# A nanobody against an archaeal RelE/ParE toxin

The target, a type II toxin-antitoxin system toxin: MTYDLYETDKAEKSRKRLEKGGTHIKKSIRKAYEKLSQNPEFGTTFLEGTLRGKRRLKFMGNRLRITFAICEQCRSLGHKELNNCHDCERIPNKAIKIFDVFFRGRGY

The starting nanobody: EVQLVESGGGLVQTGDSLRLSCAASGSTVGTNPMAWFRQAPGKQRELVARVTKDGSTEYADFAKVRFTISRDTAKQTVYLQMSSLRPEDTAVYYCAVREWVLAYWGQGTQVTVSS

Folding the sequences together gives this model.
């Protein structure tokens, strides 16, 4: 019942930079990643406009955001062209693509 | 951070042997579960063989007799020795590792077995 997470290069860099901000931030991101691995739909919403095709999780008191896609839904909803992952064919349906991790007001 | 580079694929004939290698760089590849998967055109990706953290191995039924997975932890490399190759083994072979909830795949190496 768990999803494996696949980060873009941008998401990996962003996560590592944020984690340098302290143990509290690192633990919060870790908890958010585990939450997405276990239950990516609950408490998340689809985005609109230029981010159409992506979902968002807000965490750490609404200060932090993750943008991501559930790969099976991305494919079935026709969002593949919007997200344009170069490695899509190698990623299984039971997977999450993480596009970015960021503070409110920075990553959109 | 974690990078996987597969090698050893190519065009071979029925009955040939081939050894695939997957060199990993990054953190704890020697202790993480690693696996080989394959995907033939028009088919779903399927497990070929897996080596767990404790060194135990698992094989798909089609691979149990003909294929051997091994790991060289000093070189951060996992191997797939394939023997008695058949046309139905034609596929792109992928190496994979899981670190925590994050998963990594290589770009794959093509194995083509002609009759």
């Amino acid at each position: 019942m768990t999803y494996d997470l696949y980060e873009t290069d941008k998401a990996e860099k962003s996560r590592k930079r944020l984690e340098k901000g302290g143990t509290h931030i690192k633990k919060s991101i870790r908890k958010a990643y585990e939450k997405l691995s276990q239950n990516p739909e609950f408490g998340t919403t689809f985005l609109e406009g230029t981010l159409r095709g992506k979902r968002r999780l807000k965490f750490m008191g609404n200060r932090l955001r993750i943008t991501f896609a559930i790969c099976e839904q991305c494919r079935s909803l026709g969002h593949k062209e919007l997200n344009n992952c170069h490695d899509c064919e190698r990623i299984p349906n039971k997977a999450i693509k993480i596009f970015d991790v960021f503070f409110r007001g920075r990553g959109y | 951070e974690v990078q996987l580079v597969e090698s050893g694929g190519g065009l071979v004939q029925t009955g040939d042997s081939l050894r695939l290698s997957c060199a990993a760089s990054g953190s704890t590849v020697g202790t993480n579960p690693m696996a080989w998967f394959r995907q033939a055109p028009g088919k779903q990706r399927e497990l070929v063989a897996r080596v767990t953290k404790d060194g135990s191995t698992e094989y798909a039924d089609f691979a149990k007799v003909r294929f051997t997975i091994s790991r060289d932890t000093a070189k951060q490399t996992v191997y797939l020795q394939m023997s008695s190759l058949r046309p139905e083994d034609t596929a792109v072979y992928y190496c994979a590792v899981r670190e925590w909830v994050l998963a990594y795949w290589g770009q794959g190496t093509q194995v083509t077995v002609s009759s």

Both chains are numbered sequentially, without antibody numbering conventions. The site includes a target strand running from Asp4 to Glu7 and a helix bearing Arg30 and Tyr33. The nanobody's CDR3 loop lies against both, while its framework reaches the target's Arg90 and Pro92.

All structures and outcomes are computed, with a model's assessment of the interface standing in for measured binding. Each variant is compared with the reference, the best design so far. Substitutions are always in the nanobody.

## CDR3 and CDR1

What happens with glutamine in place of Trp100, serine in place of Val101 and tyrosine in place of Ala103, all in CDR3?

Result: The modelled interface deteriorates sharply. In the reference, Trp100 and Val101 rest against the target's Tyr33, and the backbones of Val101 and Ala103 hydrogen-bond with its Leu5. Lost hydrophobic surface may matter, but the variant cannot be placed reliably.

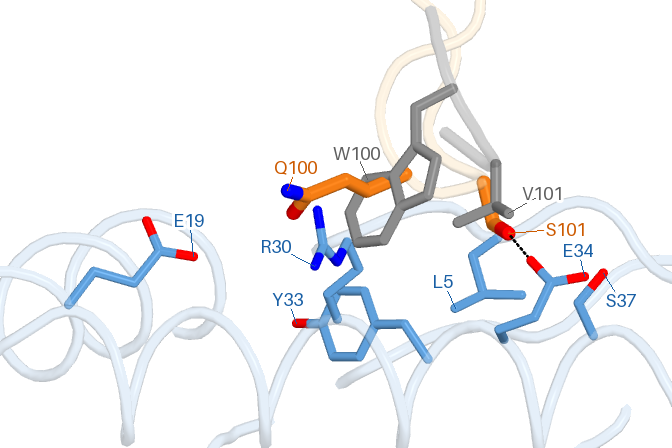
Gln100 and Ser101 near the target's Leu5, Arg30 and Tyr33, with old side chains gray, new ones orange and target residues blue. In every panel, a dashed line is a polar contact in that particular model; only those that persist from model to model count as bonds in the text.

What about asparagine in place of Thr31 in CDR1, with glycine in place of Glu99 in CDR3?

Result: This variant scores far below the reference. Neither original residue steadily touches the target, and the new pose is uncertain. Glycine might loosen the loop, but contacts offer no explanation.

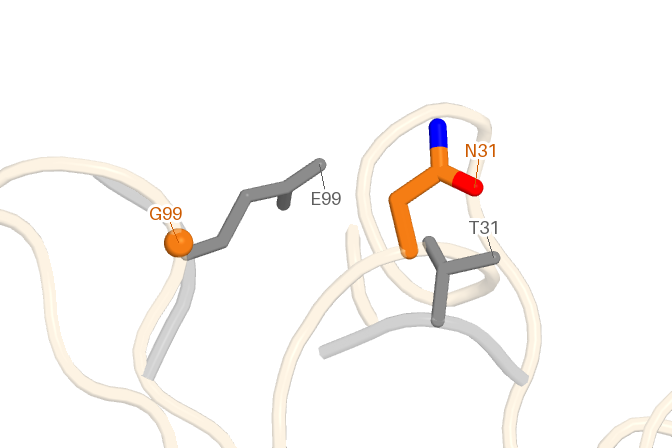
Asn31 and Gly99, with no target residue close enough to draw.

How does CDR3 take tyrosine in place of Trp100, isoleucine in place of Leu102 and asparagine in place of Ala103?

Result: A large predicted loss. Trp100 had hydrogen-bonded to the target's Glu34, Leu102 had lain against Leu5, Glu7 and Tyr33, and Ala103 against Asp4 and Tyr6. With no dependable pose, the three effects cannot be separated.

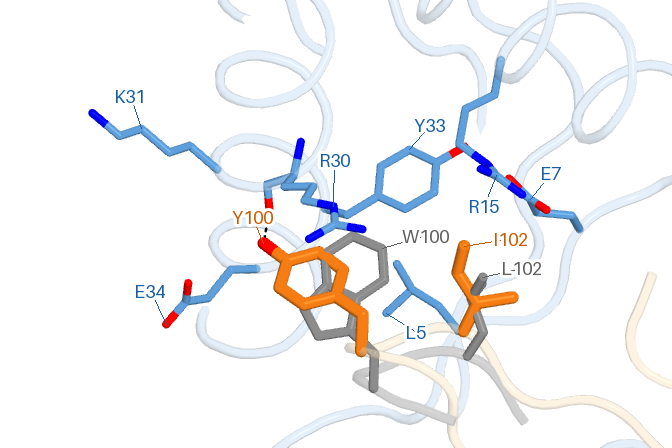
Tyr100 and Ile102 near the target's Leu5, Glu7, Arg30 and Tyr33.

Does aspartate in place of Pro33, in CDR1, make a difference?

Result: The modelled interface improves, and this variant becomes the reference. Neither residue makes lasting contact with the target, so the effect is presumably indirect, perhaps through loop shape or charge.

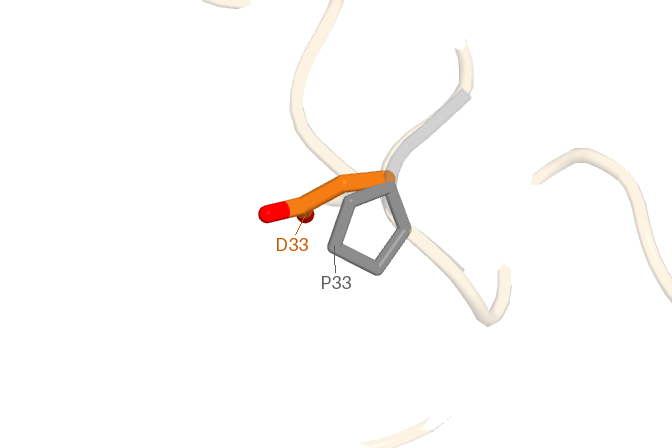
Asp33 overlaid on the nanobody's former Pro33, with no target residue in range.

## Along the target strand

What follows from tyrosine in place of Leu102 and glycine in place of Ala103?

Result: The pair comes out ahead in the prediction and is carried forward. Tyr102 keeps leucine's packing against the target's Leu5, Glu7 and Tyr33 and adds a hydrogen bond to Arg15. Gly103 gives up packing on Asp4 and Tyr6 but retains the backbone bond with Leu5. The new bond is a plausible contributor, though neither substitution is tested alone.

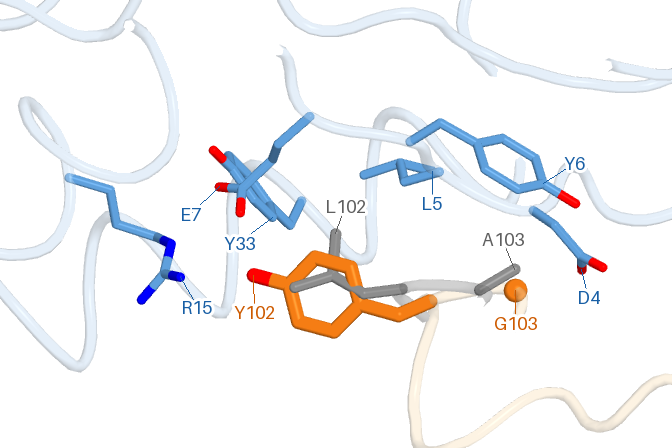
Tyr102 and Gly103 beside the target's Asp4 to Glu7, Arg15 and Tyr33.

How does asparagine in place of Thr31 fare with histidine in place of Gly103?

Result: The combination is predicted to destabilize the complex greatly. Asn31 stays clear of the target. His103 packs on the target's Asp4 and Tyr6 and hydrogen-bonds to Asp4, but the backbone bond with Leu5 disappears, and Arg98 and Val101 lose some packing. The larger side chain may disturb the loop's seating.

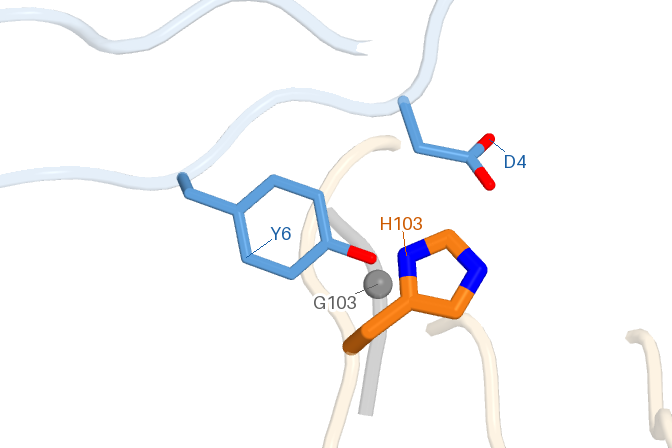
His103 beside the target's Asp4 and Tyr6.

And tyrosine in place of Arg98, phenylalanine in place of Tyr102 and threonine in place of Gly103?

Result: The variant falls far behind in the prediction. Tyr98 touches the target's Asp4 but lacks arginine's salt bridge to it and hydrogen bonds to Thr2 and Ser37. Phe102 and Thr103 only graze the target, and framework Gln44 loses its bonds to the backbone of Cys88 and Ile91.

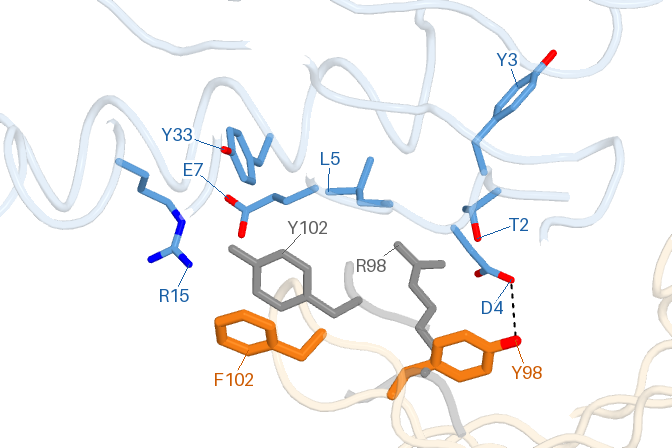
Tyr98 and Phe102 near the target's Asp4, Glu7 and Arg15.

What if asparagine in place of Thr31 and histidine in place of Gly103 are joined by valine in place of Thr52, in CDR2?

Result: A large predicted gain, and all three enter the reference. His103 packs on the target's Asp4 and Tyr6, this time hydrogen-bonding to the Leu5 backbone. Trp100 reaches Arg15, Val101 reaches Glu7, and Tyr102 gains a bond to Glu12. Arg98 loses its Thr2 and Ser37 bonds but keeps its salt bridge.

Only Val52 distinguishes this variant from the earlier Asn31 and His103 pair, so it makes the difference in this setting. Like Asn31, it has no steady target contact, which suggests an indirect influence on how CDR3 sits.

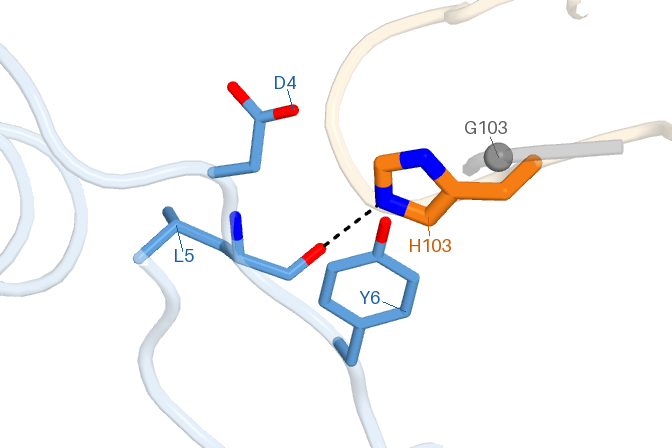
His103 overlaid on Gly103, beside the target's Asp4, Leu5 and Tyr6.

## The middle of CDR3

What comes of glutamate in place of Trp100, methionine in place of Val101 and asparagine in place of His103?

Result: The modelled interface deteriorates badly. Trp100 had covered the target's Arg15, Arg30 and Tyr33, while Val101 and His103 lined the strand. Losing two rings may remove too much packing surface, but no trustworthy pose emerges.

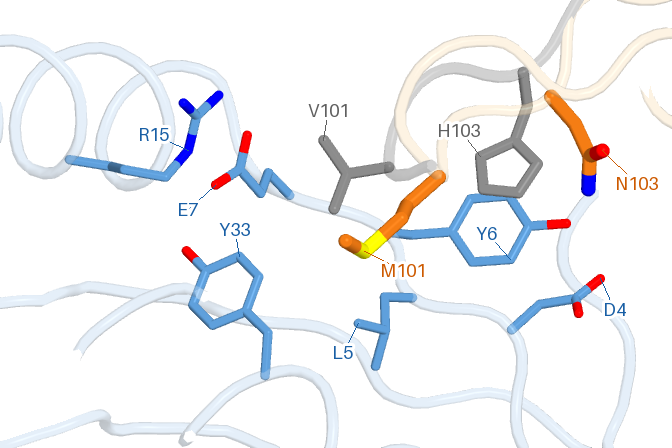
Met101 and Asn103 superimposed on the reference, near the target's Asp4 to Glu7 and Tyr33.

What does valine in place of Tyr102 do on its own?

Result: It scores far below the reference. Tyrosine hydrogen-bonds to the target's Glu12 and Arg15, whereas valine merely brushes Leu5, and His103 also loses its Leu5 bond. Tyrosine's reach and hydroxyl, which can both donate and accept hydrogen bonds, appear to suit this charged patch.

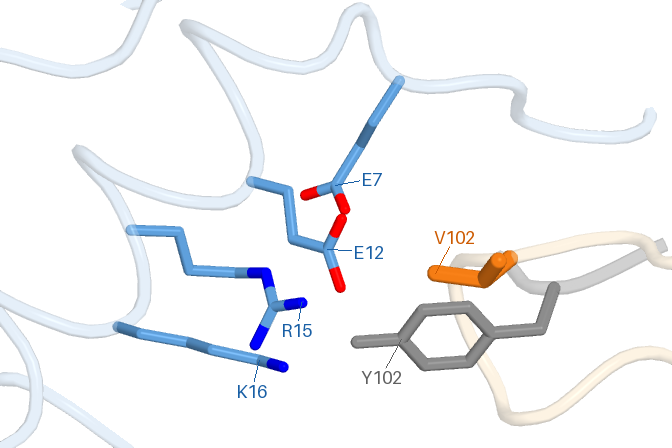
Val102 near the target's Glu7, Glu12, Arg15 and Lys16.

How about tyrosine in place of Trp100 with methionine in place of His103?

Result: These are predicted to destabilize the complex considerably. Tyr100 bonds to the target's Arg30 backbone and packs on Arg30 and Glu34, leaving tryptophan's other partners, Arg15 and Tyr33. Met103 touches only Asp4, without histidine's Tyr6 packing or Leu5 bond. The pose shifts, and Tyr102 loses its bond to Glu12.

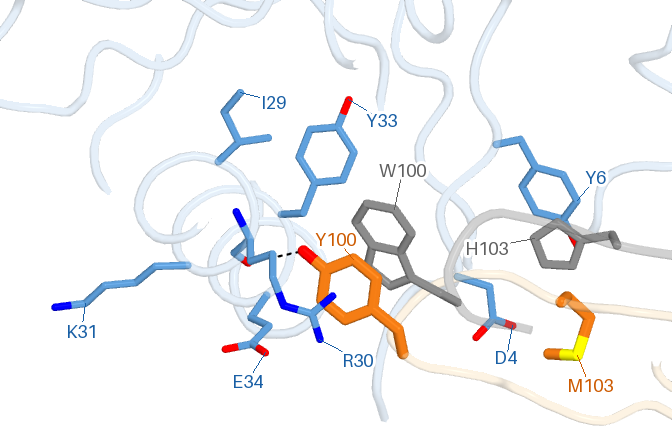
Tyr100 and Met103 near the target's Asp4, Tyr6, Arg30 and Glu34.

## Around Asp4 and the neighbouring loops

What is the effect of tryptophan in place of Arg98?

Result: The predicted loss is large. Tryptophan packs against the target's Asp4 but cannot reproduce arginine's salt bridge. As the only substitution, it suggests that this carboxylate needs an opposite charge more than a broad ring.

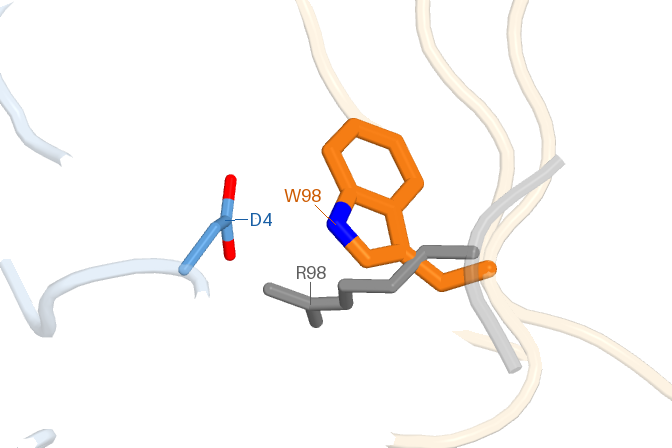
Trp98 beside the target's Asp4.

What about isoleucine in place of Thr28, in CDR1?

Result: The prediction is essentially unchanged, and the reference keeps threonine. Neither side chain consistently meets the target.

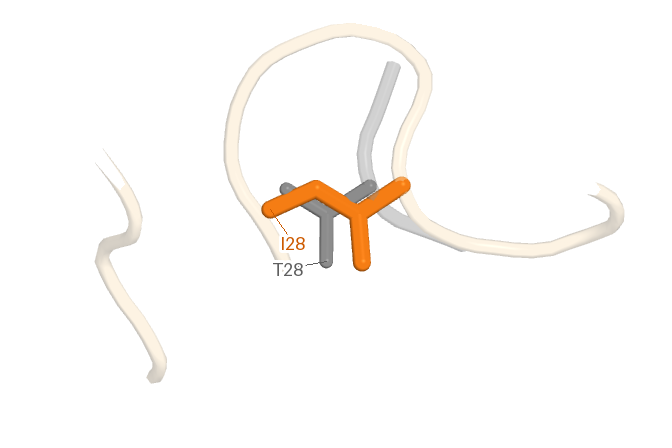
Ile28, with no target residue near enough to show.

How does the loop respond to glycine in place of Val101 and alanine in place of His103?

Result: The variant comes out well behind in the prediction. Valine's packing on the target's Leu5, Glu7 and Tyr33 dwindles to a glancing contact with Leu5. Ala103 touches Tyr6 and bonds with the Leu5 backbone, but leaves Asp4. Tyr102 loses both hydrogen bonds, suggesting that its neighbours help position it.

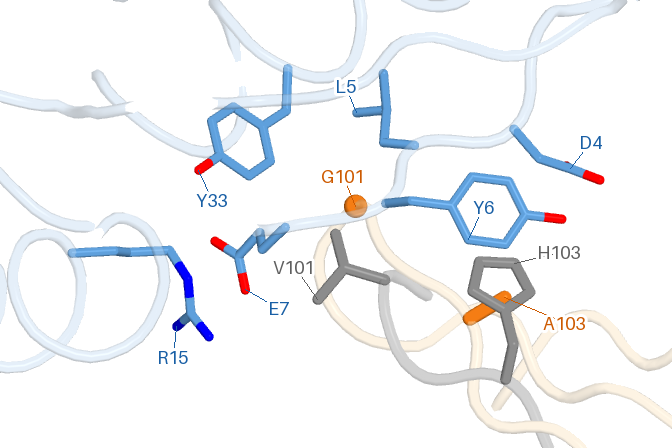
Gly101 and Ala103 near the target's Asp4 to Glu7 and Tyr33.

What happens with tyrosine in place of Arg98 and phenylalanine in place of Tyr102?

Result: Together they score far below the reference. Tyr98 exchanges the salt bridge with the target's Asp4 for a hydrogen bond and packing. Phe102, lacking a hydroxyl, leaves Glu12 and Arg15 to lie against Leu5, Glu7 and Tyr33. Val101 regains a backbone bond with Leu5 as His103 loses its own. Either substitution could be responsible.

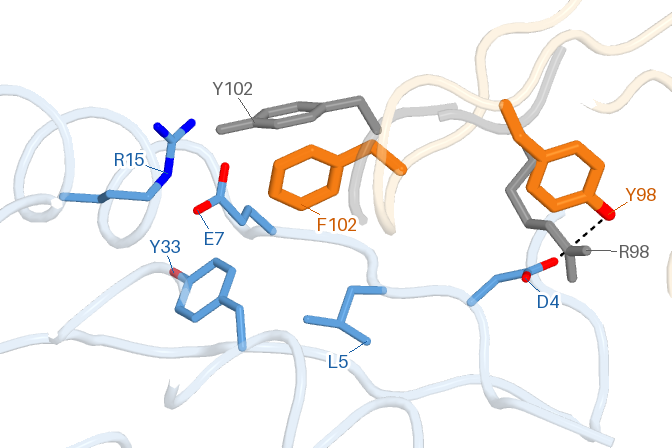
Tyr98 and Phe102 overlaid on the reference residues, near the target's Asp4, Glu7, Arg15 and Tyr33.

And asparagine in place of Arg50, in CDR2, with leucine in place of Arg98?

Result: The modelled interface deteriorates steeply. Both arginines form salt bridges with the target's Asp4 in the reference, and both replacements are neutral. Lost charge pairing is a likely reason, although the variant's pose remains unresolved.

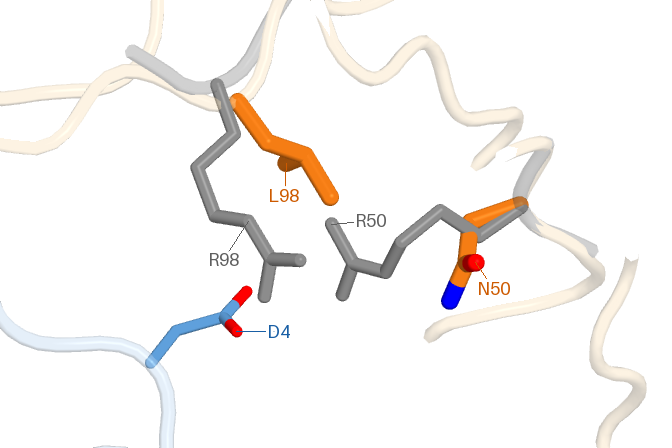
Asn50 and Leu98 superimposed on the reference, near the target's Asp4.

## What this target wants

The best design carries Asn31, Asp33, Val52, Tyr102 and His103, and scores far above the start, with a confidently modelled interface.

Its sequence: EVQLVESGGGLVQTGDSLRLSCAASGSTVGNNDMAWFRQAPGKQRELVARVVKDGSTEYADFAKVRFTISRDTAKQTVYLQMSSLRPEDTAVYYCAVREWVYHYWGQGTQVTVSS

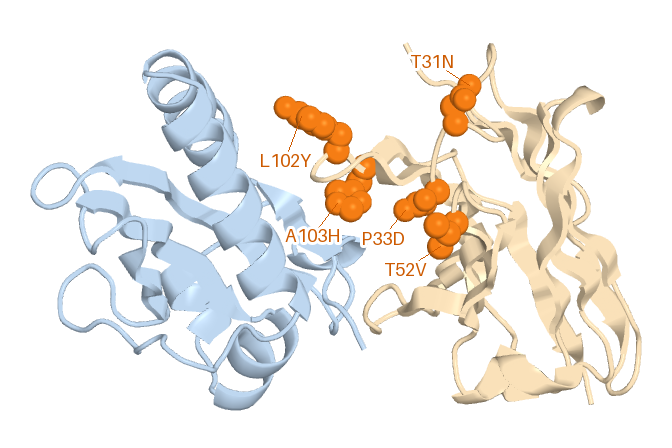
The final complex, with the target pale blue, the nanobody pale orange and changed side chains as orange spheres.

The predictions favor positive charge facing the target's Asp4, supplied by Arg98 and Arg50. They favor tyrosine at nanobody position 102, bonding to Glu12 and Arg15. Evidence from combined substitutions also supports a broad aromatic at 100 over Arg15, Arg30 and Tyr33, and a compact hydrophobic residue at 101. Histidine at 103 covers Asp4 and Tyr6 and bonds to the Leu5 backbone, but comes out ahead only alongside Val52.

Framework Gln39, Gln44 and Arg45 bond to the target backbone around Cys88 to Ile91, though no variant substitutes them. The predictions argue against removing the charge at 98, shortening the side chain at 102, or assuming that positions away from the target, such as 33 and 52, can be ignored.